# Fitting a minibinder to an Enterobacterales acetyltransferase

A tyrosine stands out at the binding site of this acetyltransferase from Enterobacterales, offering both a broad ring to lean on and a hydroxyl that can form hydrogen bonds. The site also holds a group of hydrophobic side chains and a neighbouring arginine and lysine.

The target sequence is: METVKLAIVKFSAERVLNFENFSCGRPELDEFLKKHLAKQHADNILKAYLLVTEDVIPEVMGFYTVSGGSYAKANMTRAYQKQVPYRETSCITLGRLAVDQRLARRGFGTQLIIDALRVAYYAADAVGIYSVMVEAKDDAAAAFYRKMGFIPLKSEDNELKFFFPVASIPALL

The starting minibinder, 65 residues long, is: MTFEERLIYVRIFNRLFFRGAEEIIKKMTPEEVIERLKEAGINEEANDEEMEKMYKLLEKIKKEQ

Co-folded model of the target and the binder:
């Protein structure tokens, strides 16, 4: 079995990429990559990072997005709330994350999340960012984020939102 | 530490309020740290296998001091 060499690179409109065969099992995420990502990146709605093959024209095999965000500090546990002097907690939102079905369940989702945490850590050097926030789409994703060290946020709605303190990120790097 | 061990460590670290967690992990016995984690609710989220992995990592950290 050939080993596929993959790298994570920041999206750039100037980079020629093959994403026509991308399929992660959720059509809305496939469509986002193919039709919406580039414009939203150009308009600074989000920034995207891509898992790509090391071919002459790299093939996209996964991606994640990050954007600025906030949440009420009251949604954290009391110990964490004491560290934030404002009602809103500044964060980076890990928005969309997808891995092509050809690579499913082989650890690439974890690799993308670790890279997102690394990106957030360095972004926090330039702007005040307390945490990385994510919303799990189902209970399986929630269990995965808990295993990675993400902490549940309280919610009035039945939400599966989690945060990861920026100060904790070096322990993973 | 291996990457898997770092994941387990940060899960413990974040549940013990990262600000004081390093001192707790270094100064308490593995059993005492597990009790603190249970008081923080980890047993409602982690199964027995995961708890055992946390315990074993705490033992390894203690031995390496």
């Amino acid at each position: 079995m050939e080993t596929v060499k993959l790298a994570i690179v920041k999206f750039s409109a100037e980079r020629v990429l093959n994403f026509e065969n991308f399929s992660c099992g959720r059509p809305e995420l496939d469509e986002f990559l193919k039709k919406h990502l580039a414009k939203q990146h150009a308009d600074n709605i989000l920034k995207a990072y891509l898992l790509v093959t090391e071919d002459v024209i790299p093939e996209v095999m996964g991606f994640y997005t990050v954007s600025g965000g906030s949440y009420a500090k009251a949604n954290m546990t009391r110990a964490y709330q004491k560290q934030v002097p404002y009602r809103e907690t500044s964060c980076i939102t890990l928005g969309r994350l997808a891995v092509d079905q050809r690579l499913a369940r082989r650890g690439f989702g974890t690799q993308l999340i670790i890279d997102a945490l690394r990106v957030a850590y360095y972004a926090a050097d330039a702007v005040g960012i307390y945490s990385v926030m994510v919303e799990a789409k189902d209970d399986a994703a929630a269990a995965f984020y808990r295993k990675m060290g993400f902490i549940p946020l309280k919610s009035e709605d039945n939400e599966l939102k989690f945060f990861f303190p920026v100060a904790s990120i070096p322990a993973l790097l | 530490m291996t990457f898997e061990e770092r994941l387990i460590y940060v899960r413990i670290f974040n549940r013990l309020f990262f600000r004081g967690a390093e001192e707790i992990i270094k100064k308490m016995t593995p059993e005492e740290v597990i009790e603190r984690l249970k008081e923080a609710g980890i047993n409602e989220e982690a199964n027995d296998e995961e708890m055992e992995k946390m315990y074993k990592l705490l033992e390894k950290i203690k031995k390496e001091q």

All structures and outcomes here come from computation, and none has been measured in an experiment.

In the starting model, the binder's first helix lays Phe3, Leu7, Val10, Arg11, Phe13 and Asn14 against the target. Phe17 and Phe18 follow in a loop beside target Tyr80, while the binder's Glu45 and Glu50 meet target Arg146 and Lys147. Every mutation below is in the binder, and each design is made from and compared with the running best, initially the starting sequence.

## Arginine 15 to valine, glutamate 50 to histidine

What should these two mutations do to binding? They are expected to diminish it greatly. Arg15 only grazes target Pro152, whereas Glu50 forms a salt bridge, a pairing of opposite charges, with target Lys147. The variant cannot be placed reliably on the target. Losing the negative charge is a plausible cause, but the two mutations cannot be judged separately.

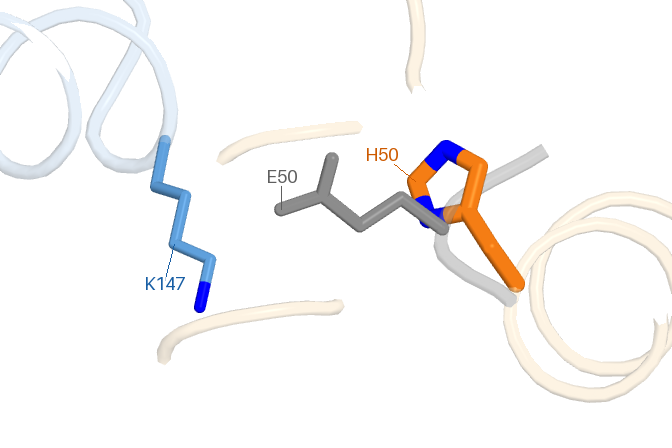
Glutamate 50 to histidine near target Lys147, overlaid on the earlier pose, with the old side chain gray, the new one orange and the target blue. These views use one predicted model apiece and draw its polar contacts as dashes; only those that persist from model to model count as bonds in the text.

## Arginine 19 to lysine, glutamate 50 to lysine

How do two new lysines affect binding? Very unfavourably, according to the prediction. Arg19 only brushes target Gln83, and lysine preserves its charge. At position 50 the charge reverses, which could turn attraction to target Lys147 into repulsion. That remains an inference, since both residues change together and no dependable complex emerges.

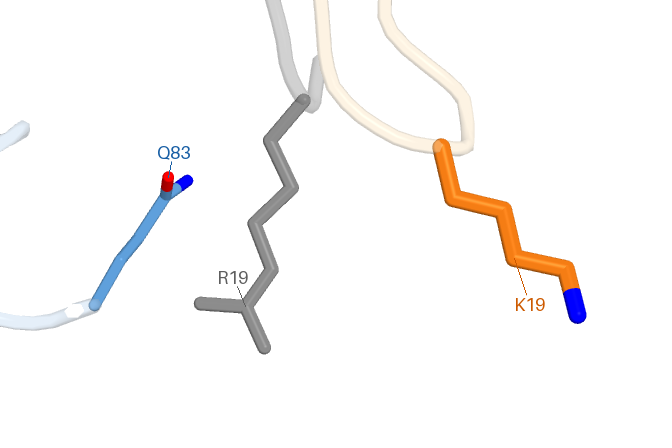
Arginine 19 to lysine near target Gln83, overlaid on the earlier pose.

## Phenylalanine 18 to glycine

Does glycine here make a stronger or a weaker candidate? A far weaker one, the model suggests. Phe18 rests against target Tyr80, Gln83, Pro165 and Ala167, and without its ring the binder's placement becomes uncertain. With its present neighbours, the loop seems to depend on that packing.

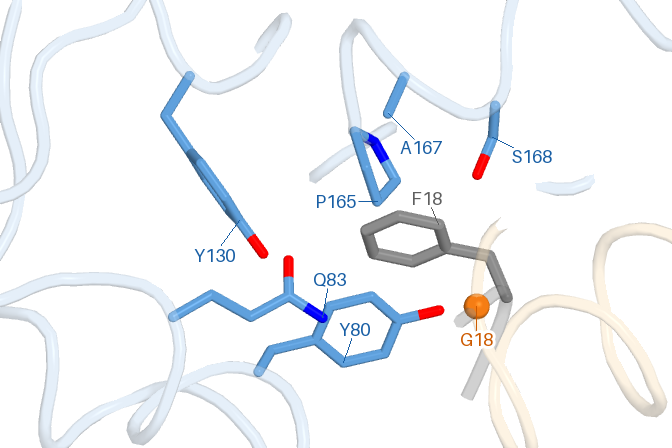
Phenylalanine 18 to glycine among target Tyr80, Gln83, Pro165 and Ala167.

## Arginine 11 to serine

Is serine an upgrade or a downgrade? A predicted downgrade. Arg11 lies along target Arg146, Lys147 and Gly149 and donates a hydrogen bond to the backbone of Arg146. Serine is probably too short to do the same, though the modelled complex is too uncertain to show its contacts.

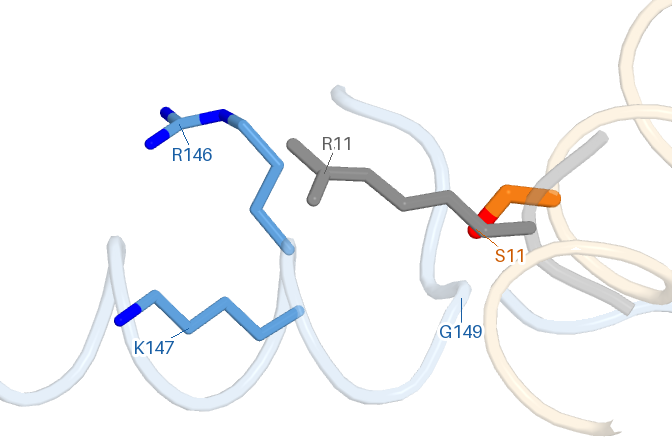
Arginine 11 to serine beside target Arg146, Lys147 and Gly149.

## Phenylalanine 18 to isoleucine, glutamate 50 to tyrosine

What is the expected effect of this pair? Binding should fall sharply. The design trades the flat ring beside target Tyr80 for a branched side chain and gives up the salt bridge to target Lys147. No convincing binding arrangement remains, and either mutation or both could be responsible.

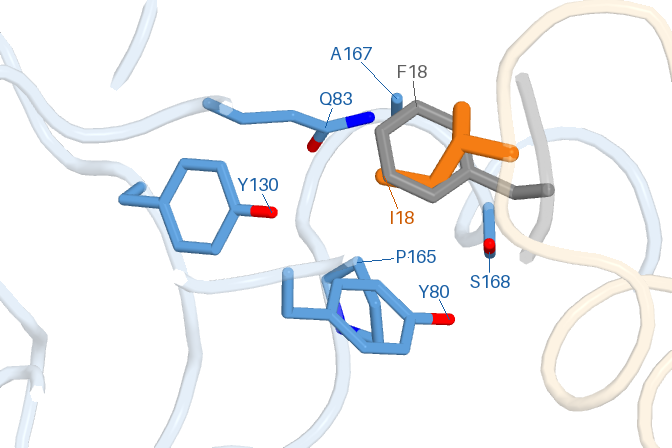
Phenylalanine 18 to isoleucine among target Tyr80, Gln83, Pro165 and Ala167.

## Glutamate 50 to aspartate

How does binding respond to a shorter acid? It is predicted to stay about the same. Aspartate, one carbon shorter, makes only glancing contact with target Lys147 in place of the salt bridge. A nearby negative charge may be enough, since electrostatic attraction does not require close packing. The running best keeps Glu50.

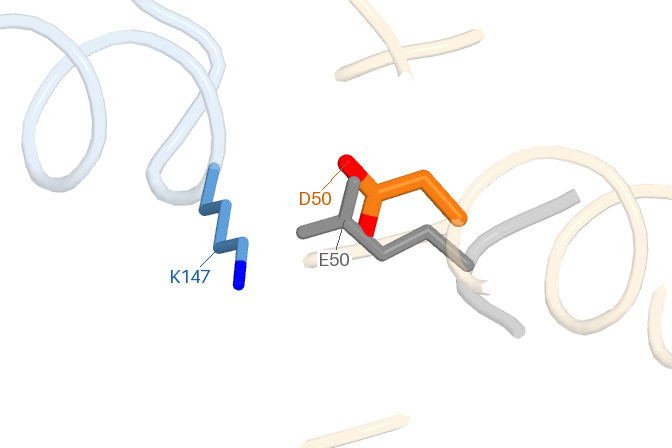
Glutamate 50 to aspartate beside target Lys147.

## Glutamate 50 to leucine

Would leucine give a stronger or a weaker binder? Weaker, by the model's estimate. Leu50 finds no lasting partner to replace target Lys147. The binder's Arg11 also loses packing against target Arg146 and Gly149, and its Glu45 against Arg146, although Val10 gains target Ala171. The acid may help hold this whole part of the interface together.

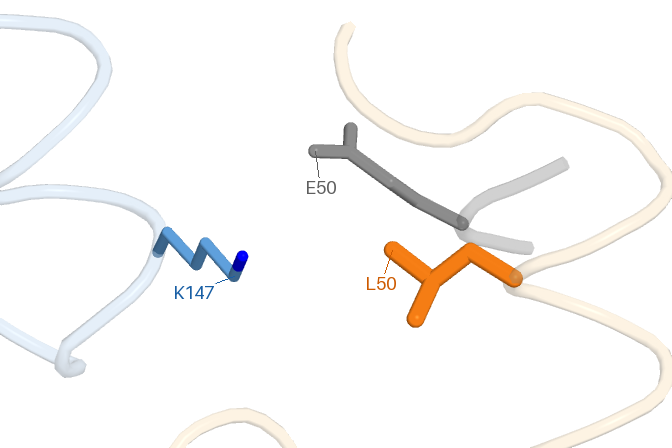
Glutamate 50 to leucine beside target Lys147.

## Asparagine 14 to isoleucine

Is isoleucine a step up or a step down? A large step down in predicted binding. Asn14 hydrogen bonds to target Ser168 and the backbone of Gly149, reaches target Tyr80 through its own backbone, and sits against target Ile151 and Pro165. The variant has no trustworthy placement, probably because isoleucine's side chain cannot form hydrogen bonds.

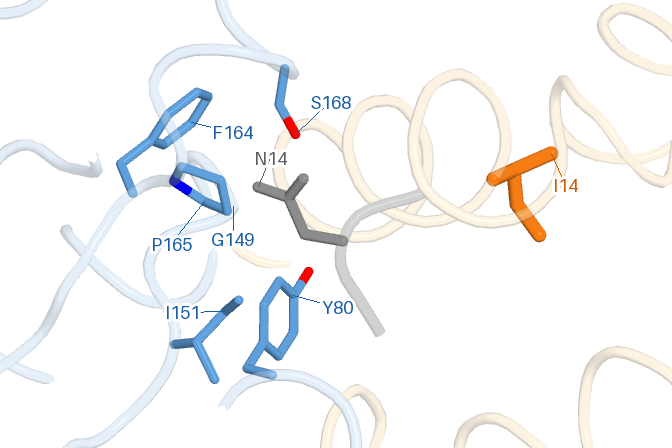
Asparagine 14 to isoleucine among target Tyr80, Gly149, Ile151, Pro165 and Ser168, overlaid on the earlier pose.

## Phenylalanine 17 to leucine

What should leucine in this loop do to binding? It is expected to diminish it. Leu17 touches target Ala79 and Tyr80 just as Phe17 does, and the binder's Arg19 even gains contact with target Gln83. These contacts do not explain the decline.

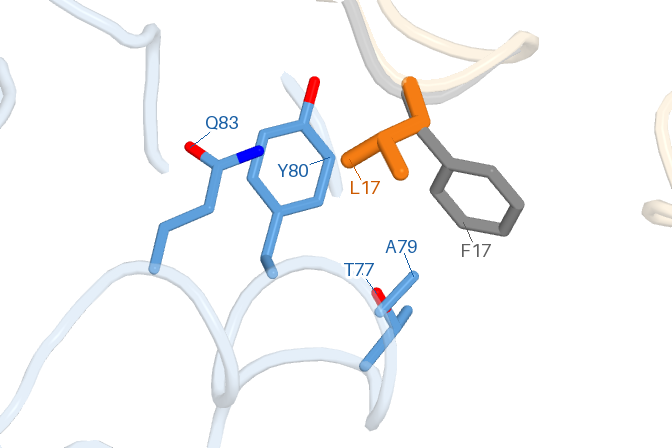
Phenylalanine 17 to leucine near target Thr77, Ala79, Tyr80 and Gln83.

## Phenylalanine 3 to tyrosine

How does an added hydroxyl affect binding? Unfavourably, in the prediction. Either ring lies against target Thr110 and Ile114, but with tyrosine the binder's Asn14 loses contact with target Pro165. A larger, more polar residue may suit this mostly hydrophobic spot less well and nudge the helix.

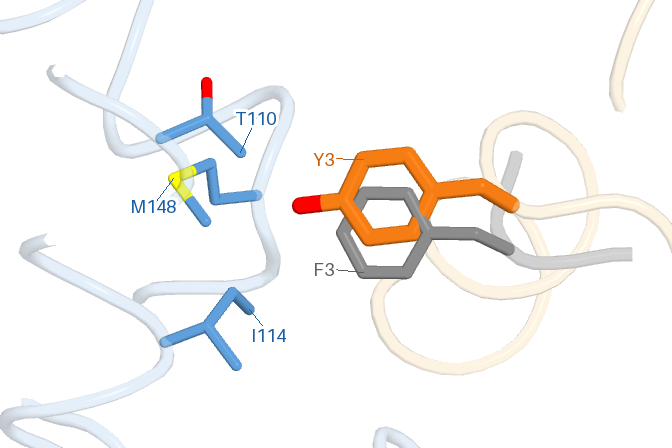
Phenylalanine 3 to tyrosine near target Thr110, Ile114 and Met148.

## Glutamate 45 to glutamine

Does the neutral amide make a stronger or a weaker candidate? Weaker, it seems from the model. Gln45 still leans on target Arg146, while the binder's Phe18 loses contact with target Gln83. Glutamine has nearly the shape of glutamate, so lost attraction to the positive arginine is the likeliest explanation.

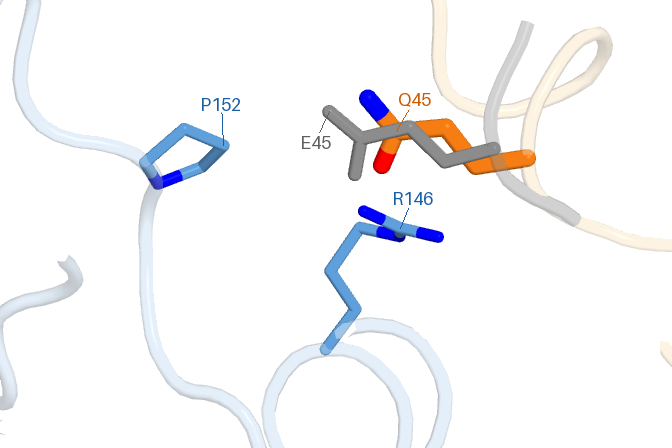
Glutamate 45 to glutamine near target Arg146 and Pro152.

## Asparagine 14 to tryptophan, arginine 19 to glutamate

Is this pair an upgrade or a downgrade? A severe downgrade is predicted. A bulky ring replaces the small amide that bonds to target Gly149 and Ser168, and the charge reverses beside target Gln83. The model cannot settle on a complex. Crowding at position 14 is plausible, though this design does not isolate it.

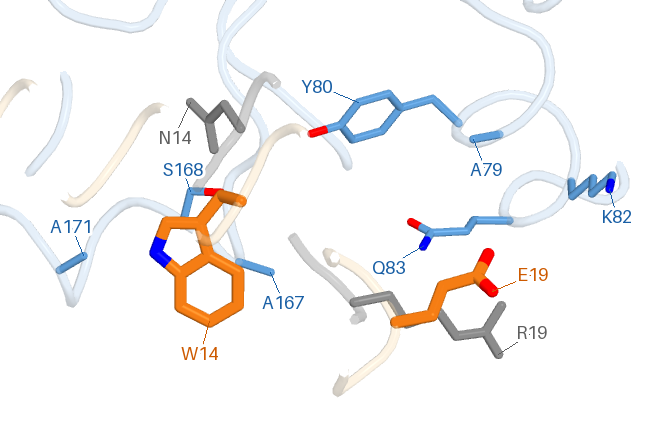
Asparagine 14 to tryptophan and arginine 19 to glutamate near target Tyr80, Lys82, Gln83 and Ser168, overlaid on the earlier pose.

## Arginine 11 to valine

What is the likely effect of valine here? Binding is expected to weaken. Val11 only skims the target from Arg146 to Gly149, and the hydrogen bond to the Arg146 backbone disappears. Together with serine, this suggests that the position needs arginine's reach and hydrogen-bonding tip.

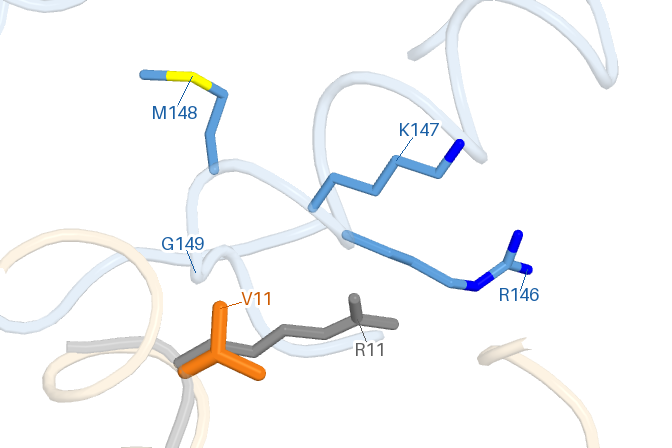
Arginine 11 to valine beside target Arg146, Lys147, Met148 and Gly149.

## Leucine 7 to isoleucine, phenylalanine 17 to glycine

How does binding fare with these two mutations? Favourably: it is predicted to improve. Ile7 keeps leucine's contacts with target Met148 and Leu172, while Gly17 only brushes target Ala79, Tyr80 and Gln83. Elsewhere, the binder's Val10 gains target Ala171 and its Arg19 gains target Gln83.

Glycine may let the loop bend more comfortably, or isoleucine may fit the hydrophobic surface better, but neither can be credited alone. Both are carried forward in the new running best.

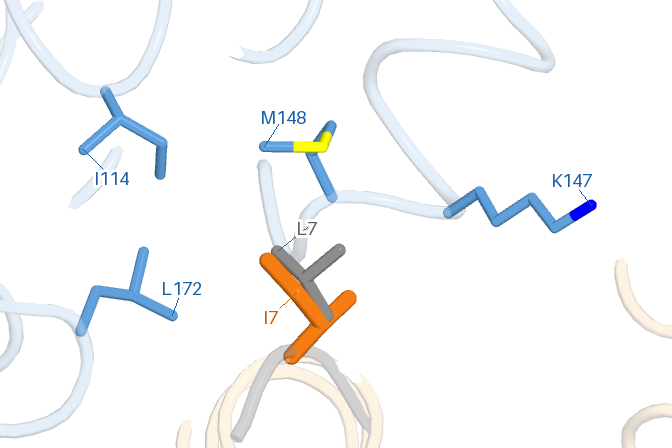
Leucine 7 to isoleucine among target Ile114, Lys147, Met148 and Leu172.

## Asparagine 14 to glutamate, glutamate 45 to asparagine

Would exchanging these residues strengthen or weaken the candidate? It looks far weaker in the prediction. Glu14 brings extra length and charge where asparagine bonds to the backbone of target Gly149. Asn45 cannot keep the salt bridge that Glu45 makes with target Arg146 in the running best. With no reliable complex, both remain suspects.

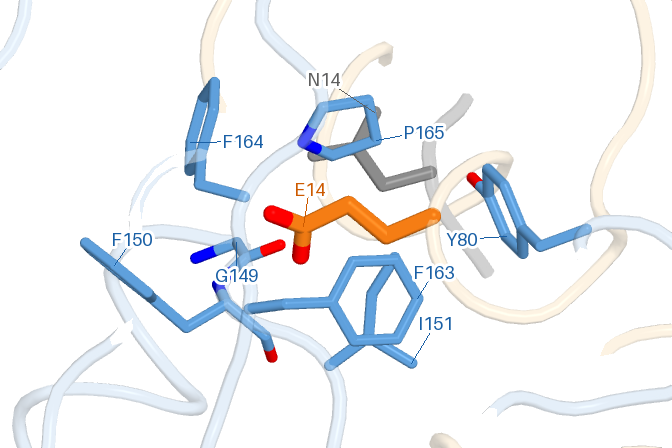
Asparagine 14 to glutamate among target Tyr80, Gly149, Ile151 and Pro165, overlaid on the earlier pose.

## Arginine 6 to methionine, isoleucine 7 to valine

Do these mutations amount to an upgrade or a downgrade? A downgrade, as modelled. Met6 settles against target Leu172, which Arg6 only grazes, but Val7 loses that residue and keeps only target Met148. Also gone are the Phe18 backbone hydrogen bond to target Tyr80 and the Glu45 salt bridge to target Arg146. Valine may underfill its space, though methionine could contribute too.

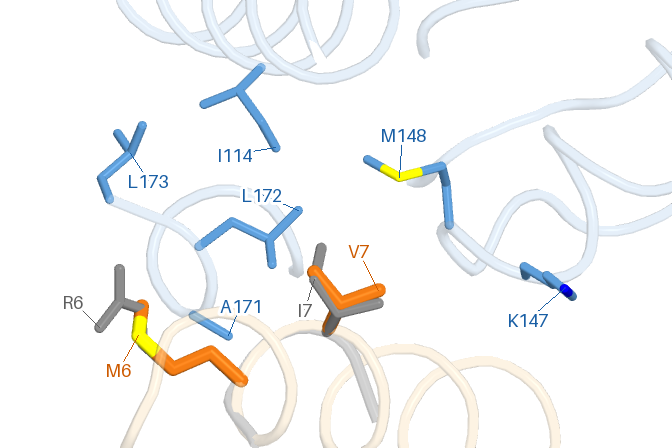
Isoleucine 7 to valine and arginine 6 to methionine near target Met148, Ala171, Leu172 and Leu173.

## Glutamate 50 to valine

What should valine at this position do to binding? It is expected to reduce it. The salt bridge to target Lys147 vanishes, and Val50 makes no consistent contact. The binder's Arg11 loses target Gly149, its Glu45 loses packing with target Arg146, and its Phe18 loses the hydrogen bond to target Tyr80. As with leucine, removing the charge seems to loosen other contacts.

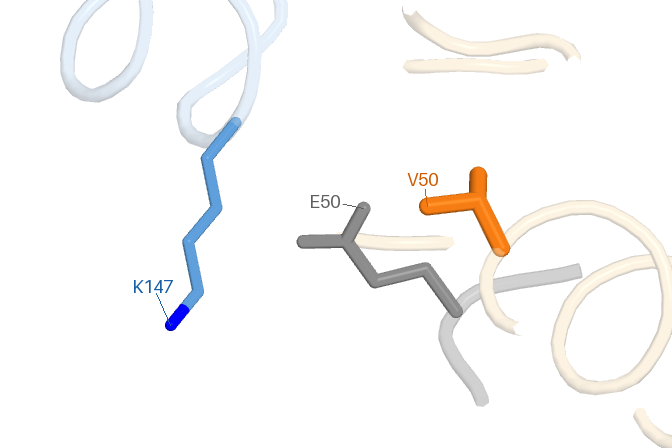
Glutamate 50 to valine beside target Lys147.

## Phenylalanine 18 to glycine, alongside Ile7 and Gly17

How does removing this ring affect the current running best? Favourably, with better predicted binding. Here Phe18 contacts target Tyr80, Ala167 and Ser168 and hydrogen bonds to Tyr80 through its backbone, whereas Gly18 only skims Tyr80. Those contacts do not account for the gain.

The same mutation is strongly unfavourable in the starting sequence, so its effect depends on Ile7, Gly17 or both. Perhaps two adjacent glycines allow a loop shape that no longer needs the ring. Gly18 joins the running best.

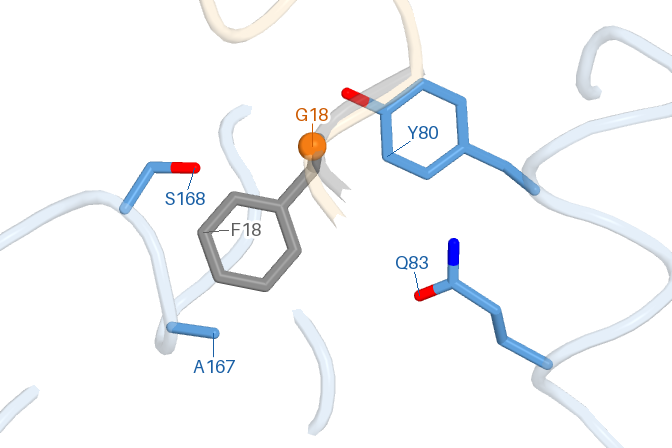
Phenylalanine 18 to glycine among target Tyr80, Gln83, Ala167 and Ser168.

## Phenylalanine 3 to leucine

Does leucine here make a stronger or a weaker candidate? Stronger, the model suggests. Leu3 keeps target Ile114 and lets go of Thr110. Meanwhile the binder's Arg6 and Ile7 both gain packing against target Leu172, and Arg6 hydrogen bonds to its backbone. A smaller hydrophobic residue may let the helix seat better, consistent with the poorer result for tyrosine. Leu3 is kept.

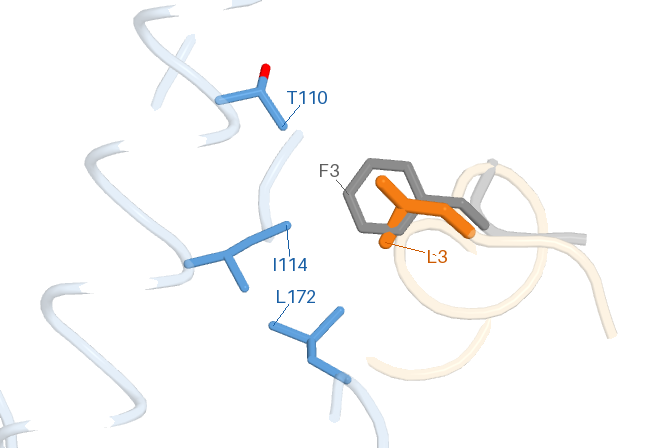
Phenylalanine 3 to leucine near target Thr110, Ile114 and Leu172.

## The best design overall

The best sequence of the series is: MTLEERIIYVRIFNRLGGRGAEEIIKKMTPEEVIERLKEAGINEEANDEEMEKMYKLLEKIKKEQ

It carries Leu3, Ile7, Gly17 and Gly18, and is predicted to bind far better than the start, with a confidently modelled interface. In this complex, the backbone of Gly17 hydrogen bonds to target Gln83, and that of Gly18 to target Tyr80.

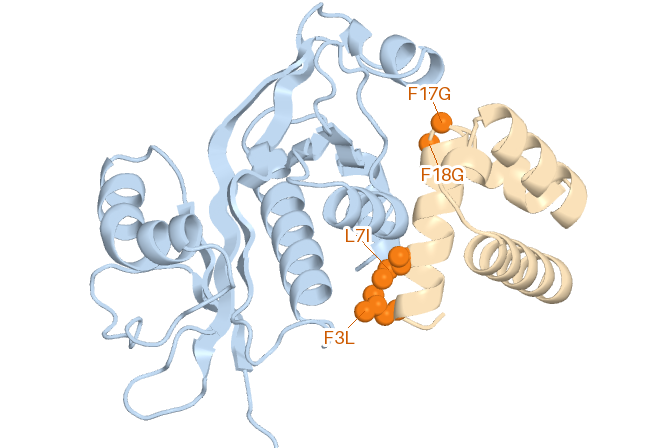
The whole final complex, with the target pale blue, the binder pale orange and the side chains that differ from the start as orange spheres.

## What this target wants from a binder

The predictions favour a helix with medium-sized hydrophobic side chains at positions 3 and 7, facing target Ile114, Met148 and Leu172. Leucine does best of the residues tried at 3, and tyrosine worst. Isoleucine at 7 is supported only as part of a pair. The binder's Tyr9, Val10 and Phe13 add packing, but their alternatives are untested.

The favoured polar anchors are a long Arg11, reaching the backbone of target Arg146, and a compact Asn14, bonding to target Gly149 and Ser168. Short residues at 11 are best avoided, and every design that replaces Asn14 is predicted to bind far worse. Opposite target Arg146 and Lys147, the models prefer acids at binder positions 45 and 50, with aspartate about as good as glutamate at 50.

Beside target Tyr80, the predictions favour glycines at binder positions 17 and 18, making contact through the backbone. That preference depends on context: Gly18 helps with Ile7 and Gly17 in place and hurts badly in the starting sequence, so these positions are best chosen together.